# Side-chain replacements in a minibinder against a DUF7878 protein

The target was the DUF7878 domain-containing protein of Propionibacterium acidifaciens.

Target sequence: MIVEFKFFDLSTTQIPERSEVGYLIGVEASLVISDHGLVILNEPTFPVLELAWSLGHWTASSPLHDFEFESLDYEEIGVVSIKSHNNKWVVSSCFNPTVSSAPYEREVIFTSIANFIGRLYHELKQTESDAATMLESAFKLL

Starting binder sequence: SKKEKFIRTVRNRPLPRISAFNPEAGRRLADLIGQLEAALGDPRRFAELADEAFRLIMEQMDEIHRARYNN

Modelled complex:
């Protein structure tokens, strides 16, 4: 398998207002990022919609820069990071600094991101369709 | 609260970066932060201001990334 962005216990109960920012800060889940069983990040109550949106936006950037998640919920930068090393990409977290993924081709990383966004979209569509629509632009960017 | 955390995060991280890059956008964002604080008890106004601030932040962060060298 490739780098996996797995989540569970998706919750929309903390959405403060029905708005773009309200959804970004209020849609939460437990998030596990792993590479063949090596845990890179394991966070309960993570802003998974914000991460999915940010990753989608990043994949469309030109030129493609290093990704460091700048969350509205965390003061730390780089709780999720995707950085280039010799034309390959490494996933890491500032919360687990001694661990990182193997280096992967960009297309492999983009597939991992697309799987994450797609699964989150489908689950949100069932319970908070307005929040799910924020990911429609991210789909188009992939 | 999530609203107060949003205001604090914007003040502490995007605001100084945007102010250094584009002082007019920085002043605009600082003004929005003040309005957000005043709107904590007004859900609809808070939501509108928060979305406006978010769009300003994303626009400016895209420009910052584009302007930093494409090394």
């Amino acid at each position: 398998m490739i780098v996996e962005f797995k989540f569970f216990d998706l919750s929309t109960t903390q959405i403060p207002e029905r708005s773009e920012v309200g959804y970004l800060i209020g849609v939460e889940a437990s998030l596990v990022i792993s590479d063949h069983g090596l845990v890179i990040l394991n966070e309960p109550t993570f802003p998974v919609l914000e991460l999915a949106w940010s990753l989608g936006h990043w994949t469309a950037s030109s030129p493609l820069h290093d990704f460091e998640f700048e969350s509205l919920d965390y003061e730390e930068i780089g709780v999720v990071s995707i950085k280039s090393h010799n034309n390959k990409w490494v996933v890491s977290s500032c919360f687990n600094p001694t661990v990182s993924s193997a280096p992967y081709e960009r297309e492999v990383i983009f597939t991992s991101i697309a799987n994450f966004i797609g699964r989150l979209y489908h689950e949100l569509k069932q319970t908070e369709s307005d929040a799910a629509t924020m990911l429609e632009s991210a789909f188009k960017l992939l | 609260s999530k609203k107060e955390k949003f205001i604090r995060t914007v003040r502490n991280r995007p605001l100084p970066r945007i102010s250094a890059f584009n002082p007019e956008a920085g002043r605009r964002l600082a003004d929005l932060i003040g309005q957000l604080e005043a709107a904590l008890g007004d859900p609809r106004r808070f939501a509108e201001l928060a979305d406006e601030a978010f769009r300003l932040i994303m626009e400016q962060m895209d420009e910052i990334h584009r302007a930093r060298y494409n090394n």

Every structure and effect described here came from computer prediction, and none was measured.

## Lys5 to Glu and Arg17 to Tyr

With Lys5 to Glu and Arg17 to Tyr, the binder was predicted to be a looser partner than the reference (the best design so far, here the starting one). Lys5 had hydrogen-bonded to the backbone of target Asp73, and Arg17 had formed a salt bridge with target Glu70. Glu5 only grazed target Leu72, and Tyr17 found no steady partner. Losing positive charge beside these acids probably hurt, though the two effects could not be separated.

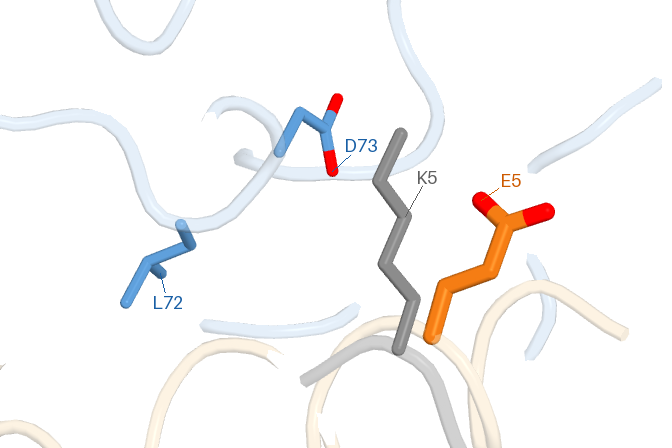
Lys5 to Glu near target Leu72 and Asp73, with the old side chain gray, the new one orange and target residues blue. In every panel, a dashed line is a polar contact in that particular model; the description keeps to bonds found in a majority of the models.

## Pro43 to Lys

For the Pro43 to Lys mutant, predicted binding strength stayed about level. Lysine rested against target Glu17, which proline had only brushed, but the opposite charges formed no salt bridge.

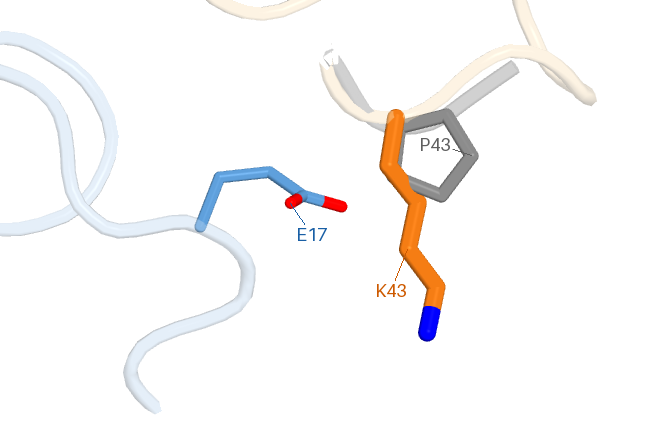
Pro43 to Lys beside target Glu17.

## Phe6 to Val

The Phe6 to Val mutant outperformed the reference in modelled binding and took its place. In the binder's first helix, phenylalanine had lain against target Val21 and Leu72, whereas valine met Ile25 and Leu72. A compact side chain may have fitted this hydrophobic patch more comfortably.

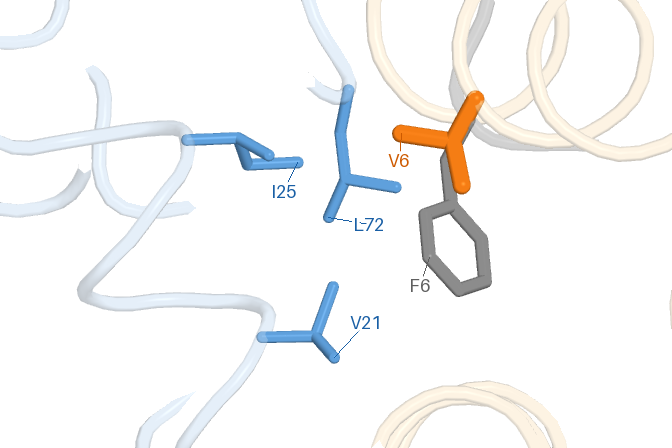
Phe6 to Val among target Val21, Ile25 and Leu72.

## Asp62 to His

Asp62 to His was expected to weaken the complex greatly. Asp62, in the binder's third helix, had hydrogen-bonded to target His57. The mutant could not be placed on the target with confidence, so its contacts offered no explanation.

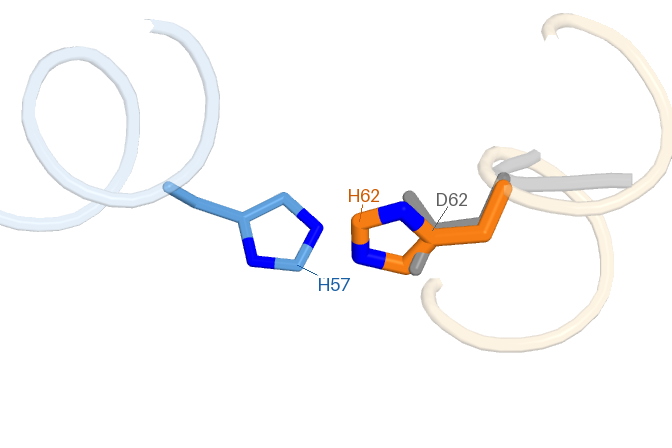
Asp62 to His near target His57, with the mutant overlaid on the earlier design's pose.

## Met58 to Leu

Per the model, Met58 to Leu probably lowered affinity sharply. Both side chains leaned on target Trp53, and binder Pro43 lost its contact with target Glu17. That hardly explained so large a drop, though flexible methionine may have followed the ring better than branched leucine.

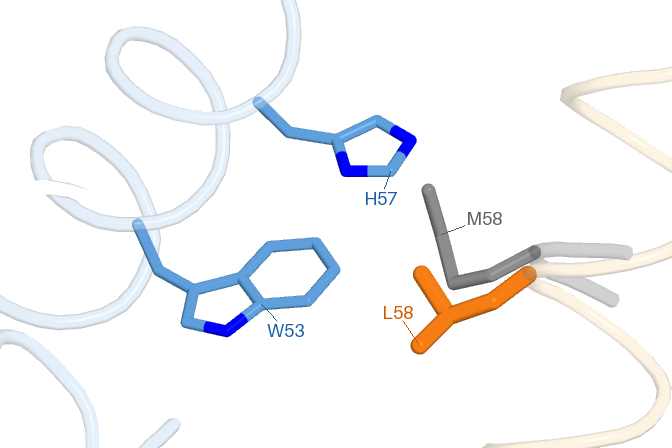
Met58 to Leu beside target Trp53 and His57.

## Arg8 to Asn and Met58 to Tyr

When the binder carried Arg8 to Asn and Met58 to Tyr, its predicted affinity fell steeply. Asn8 gave up the salt bridge to target Glu75. Tyr58 kept target Trp53 and reached His57, but binder Asp62 lost its hydrogen bond to that histidine. Either replacement could have been responsible, and a new hydrogen bond from binder His65 to target Glu70 did not compensate.

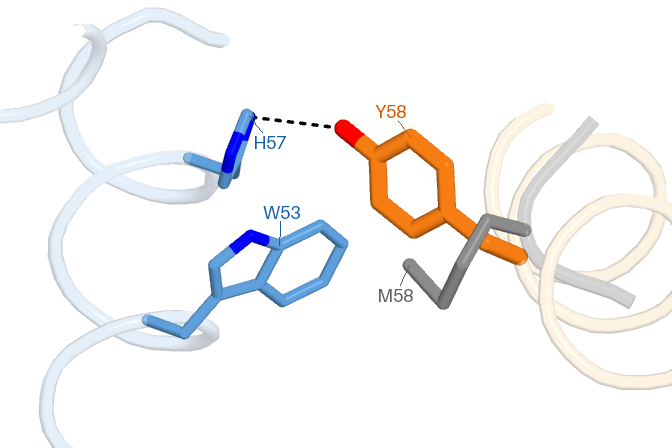
Met58 to Tyr beside target Trp53 and His57.

## Pro43 to His

Pro43 to His made the binder a looser partner in the prediction. Histidine kept proline's contact with target Glu17 and added a hydrogen bond, so the contacts did not account for the loss.

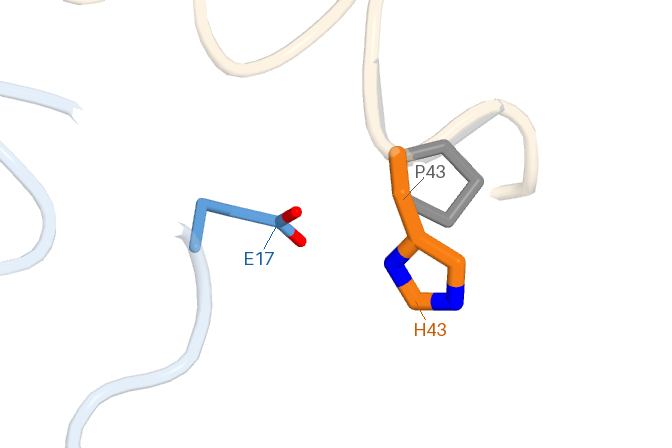
Pro43 to His beside target Glu17.

## Arg13 to Lys

For the Arg13 to Lys mutant, computed binding strength persisted. Arginine had formed a salt bridge with target Glu70 and hydrogen bonds to the backbone of Ser71, Tyr74 and Glu75. Lysine kept the bonds to Ser71 and Tyr74, suggesting that a positive group reaching this loop's backbone was enough.

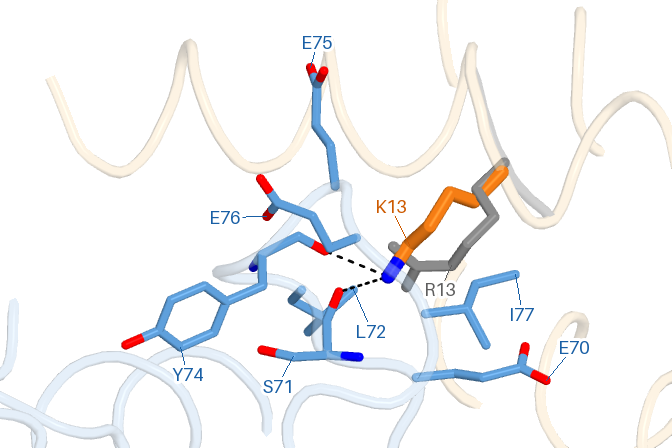
Arg13 to Lys at the target loop from Glu70 to Ile77.

## Val6 to Ile

The Val6 to Ile mutant paralleled the reference in predicted binding, so valine stayed. Isoleucine made only glancing contact with target Val21, Ile25 and Leu72, where valine had sat against the latter two. One extra carbon was apparently tolerated.

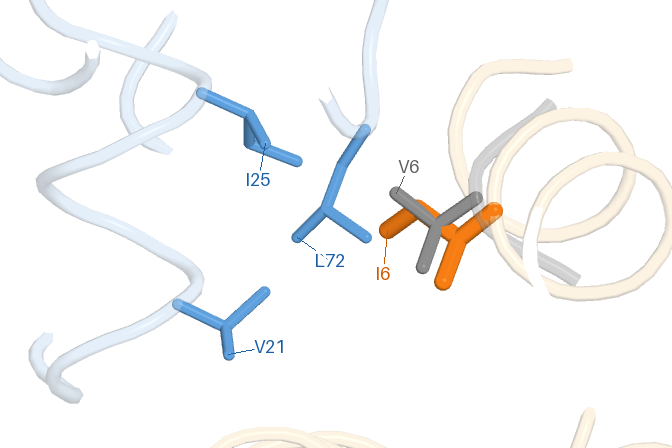
Val6 to Ile among target Val21, Ile25 and Leu72.

## Asp62 to Glu

Asp62 to Glu was expected to weaken the complex. Glutamate preserved the charge but lost the hydrogen bond and packing with target His57. As with histidine, a side chain larger than aspartate seemed to fit poorly.

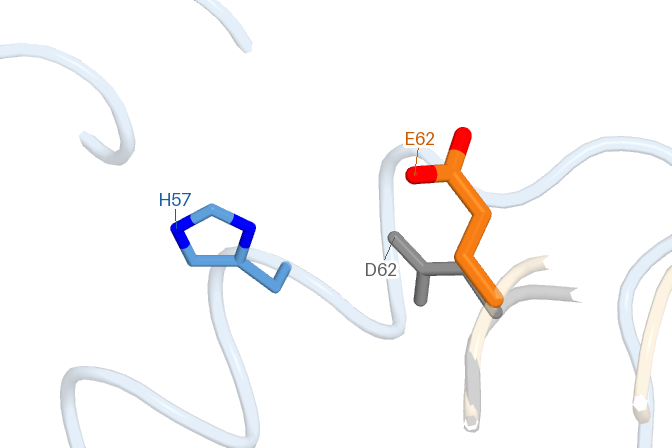
Asp62 to Glu near target His57.

## Val6 to Trp and Tyr69 to Trp

According to the model, Val6 to Trp with Tyr69 to Trp probably cut affinity severely. Trp6 added target Val21 to valine's contacts, and Trp69 touched target His65 as well as Pro63. However, binder Lys2, Arg8 and Arg13 lost their salt bridges to target Asp73, Glu75 and Glu70, respectively. Bulk at either site may have shifted the first helix.

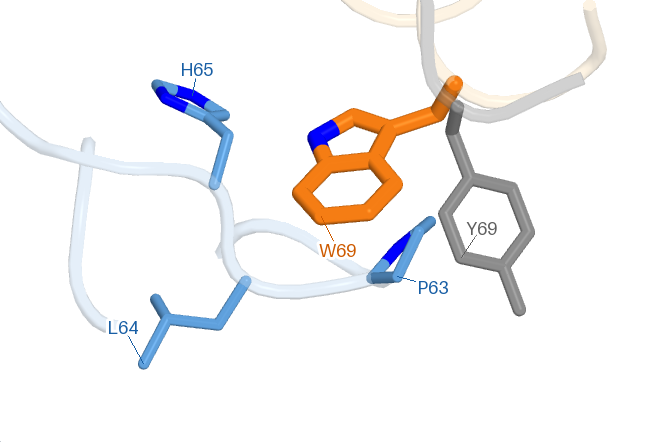
Tyr69 to Trp near target Pro63, Leu64 and His65.

## Lys2 to Tyr

Once the binder carried Lys2 to Tyr, its predicted affinity rose, and this mutant became the reference. Lysine had formed salt bridges with target Glu28 and Asp73 and a hydrogen bond to the Ile25 backbone. Tyrosine instead lay against target Pro16 and Ile25, while binder Val6 lost touch with Ile25. Covering nonpolar surface was perhaps worth more here than charge pairs, which water competes for.

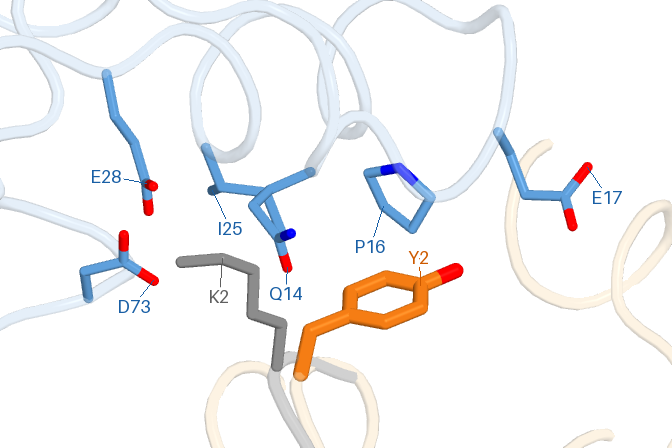
Lys2 to Tyr near target Pro16, Ile25, Glu28 and Asp73.

## Thr9 to Ile and Pro14 to Tyr

Thr9 to Ile with Pro14 to Tyr gave a tighter predicted partner, and both were carried forward. Ile9 gave up threonine's hydrogen bond to the backbone of target Leu72 but nestled against Leu72 and Glu75. Where proline had made no lasting contact, Tyr14 packed against target Glu70 and hydrogen-bonded to it. Binder Arg13 lost its salt bridge to Glu70, while Lys5 gained one to target Asp73. This mutant alone could not apportion the credit.

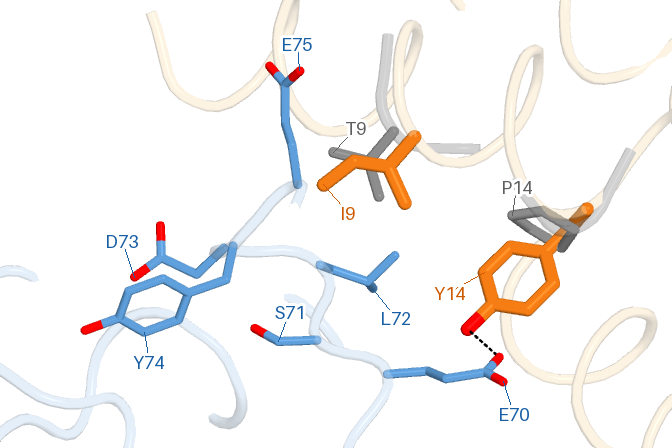
Thr9 to Ile and Pro14 to Tyr along the target loop from Glu70 to Glu75.

## Val10 to Tyr and Asp62 to Ser

With Val10 to Tyr and Asp62 to Ser, modelled binding strength was about the same. Tyr10 made fuller contact with target Leu72 than valine had, while binder Ser62 lost the hydrogen bond to target His57. The effects may have cancelled, or a small residue at position 62 may have mattered more than the bond.

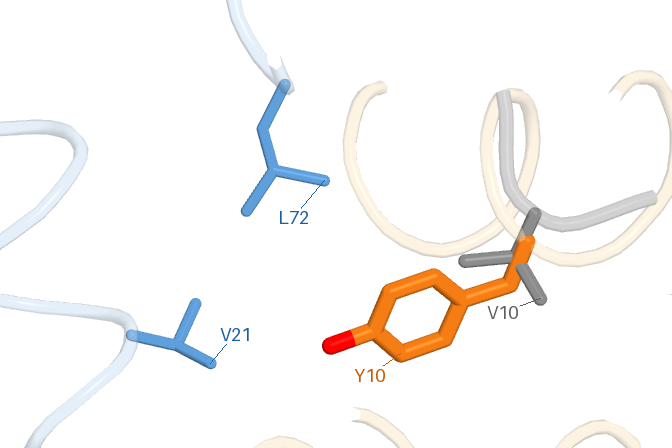
Val10 to Tyr near target Val21 and Leu72.

## Arg44 to Tyr

The Arg44 to Tyr mutant roughly matched the reference in computed binding. Arginine had only skimmed target Glu17 and tyrosine made no steady contact, so little seemed to depend on this position.

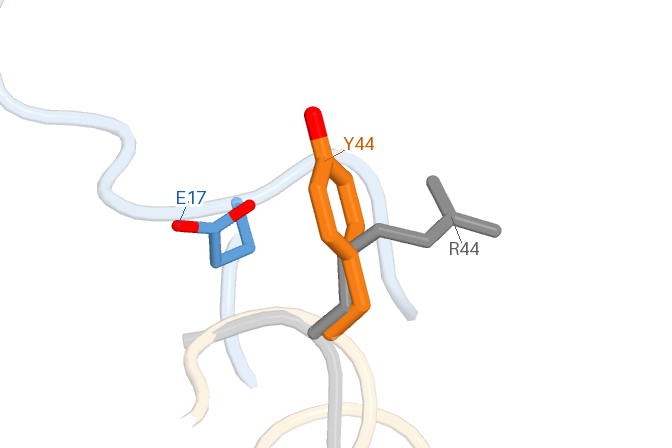
Arg44 to Tyr near target Glu17.

## Phe54 to Val

Phe54 to Val was expected to leave the complex about as stable as before. Phenylalanine had covered target Val21, Leu24 and Trp53, but valine reached only Val21. A new contact between binder Met58 and target His57 may have offset the loss.

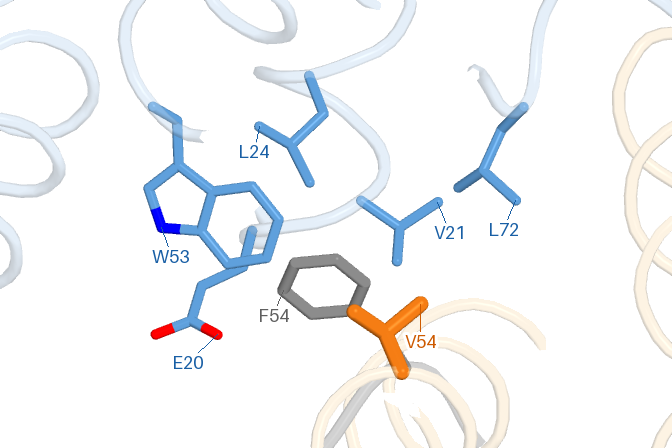
Phe54 to Val near target Val21, Leu24 and Trp53.

## Arg66 to Phe

Per the model, Arg66 to Phe probably did not alter affinity. Arginine had no regular partner, and phenylalanine merely grazed target Ser62 and Pro63, presumably burying too little surface to matter.

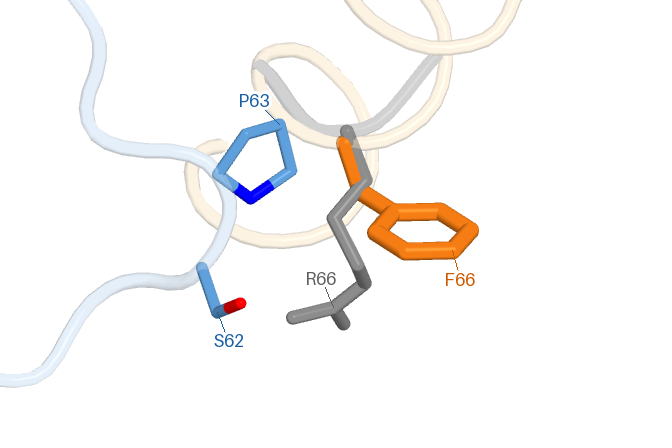
Arg66 to Phe near target Ser62 and Pro63.

## Tyr14 to Val

When the binder carried Tyr14 to Val, its predicted affinity fell. Valine lost both the packing and the hydrogen bond with target Glu70, and binder Lys5 and Arg13 each lost a bond to the target's backbone. Since Ile9 was still present, this suggested that Tyr14 made a contribution of its own.

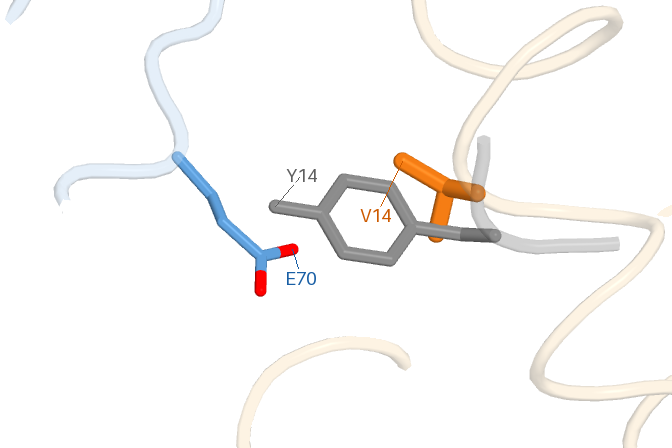
Tyr14 to Val near target Glu70.

## The final design and what the target favors

The best design combined Lys2 to Tyr, Phe6 to Val, Thr9 to Ile and Pro14 to Tyr. It was predicted to bind far better than the starting binder, with a confidently modelled interface.

Final binder sequence: SYKEKVIRIVRNRYLPRISAFNPEAGRRLADLIGQLEAALGDPRRFAELADEAFRLIMEQMDEIHRARYNN

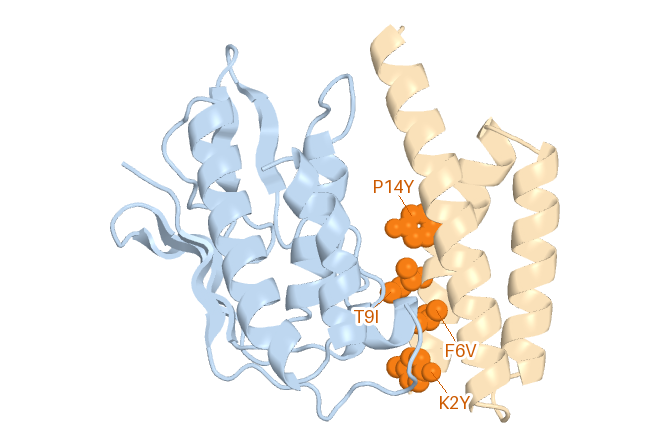
The final complex, with the target pale blue, the binder pale orange and side chains that differ from the start as orange spheres.

Along the binder's first helix, the predictions favored positive side chains facing the target's acidic loop: Lys5 at Asp73, Arg8 at Glu75, Arg17 at Glu70, and arginine or lysine at position 13 for the loop's backbone. The evidence for positions 5, 8 and 17 came only from paired replacements. They also favored tyrosine at position 2 against target Pro16 and Ile25, tyrosine at 14 against Glu70, and valine or isoleucine at 6. Ile9 covered target Leu72 but was never tested alone.

Along the third helix, they favored methionine at 58 against target Trp53 and a short side chain, such as aspartate, at 62 near His57. Binder Asp51 and Arg55 held the region around target Glu20 but were not varied. Position 54 accepted phenylalanine or valine over target Val21, and positions 44 and 66 appeared permissive.

The predictions argued against Leu58, His62, Glu62 and His43 in the binder and, less specifically, against the pairs that stripped positive charge from beside the acidic loop or put tryptophan at both 6 and 69.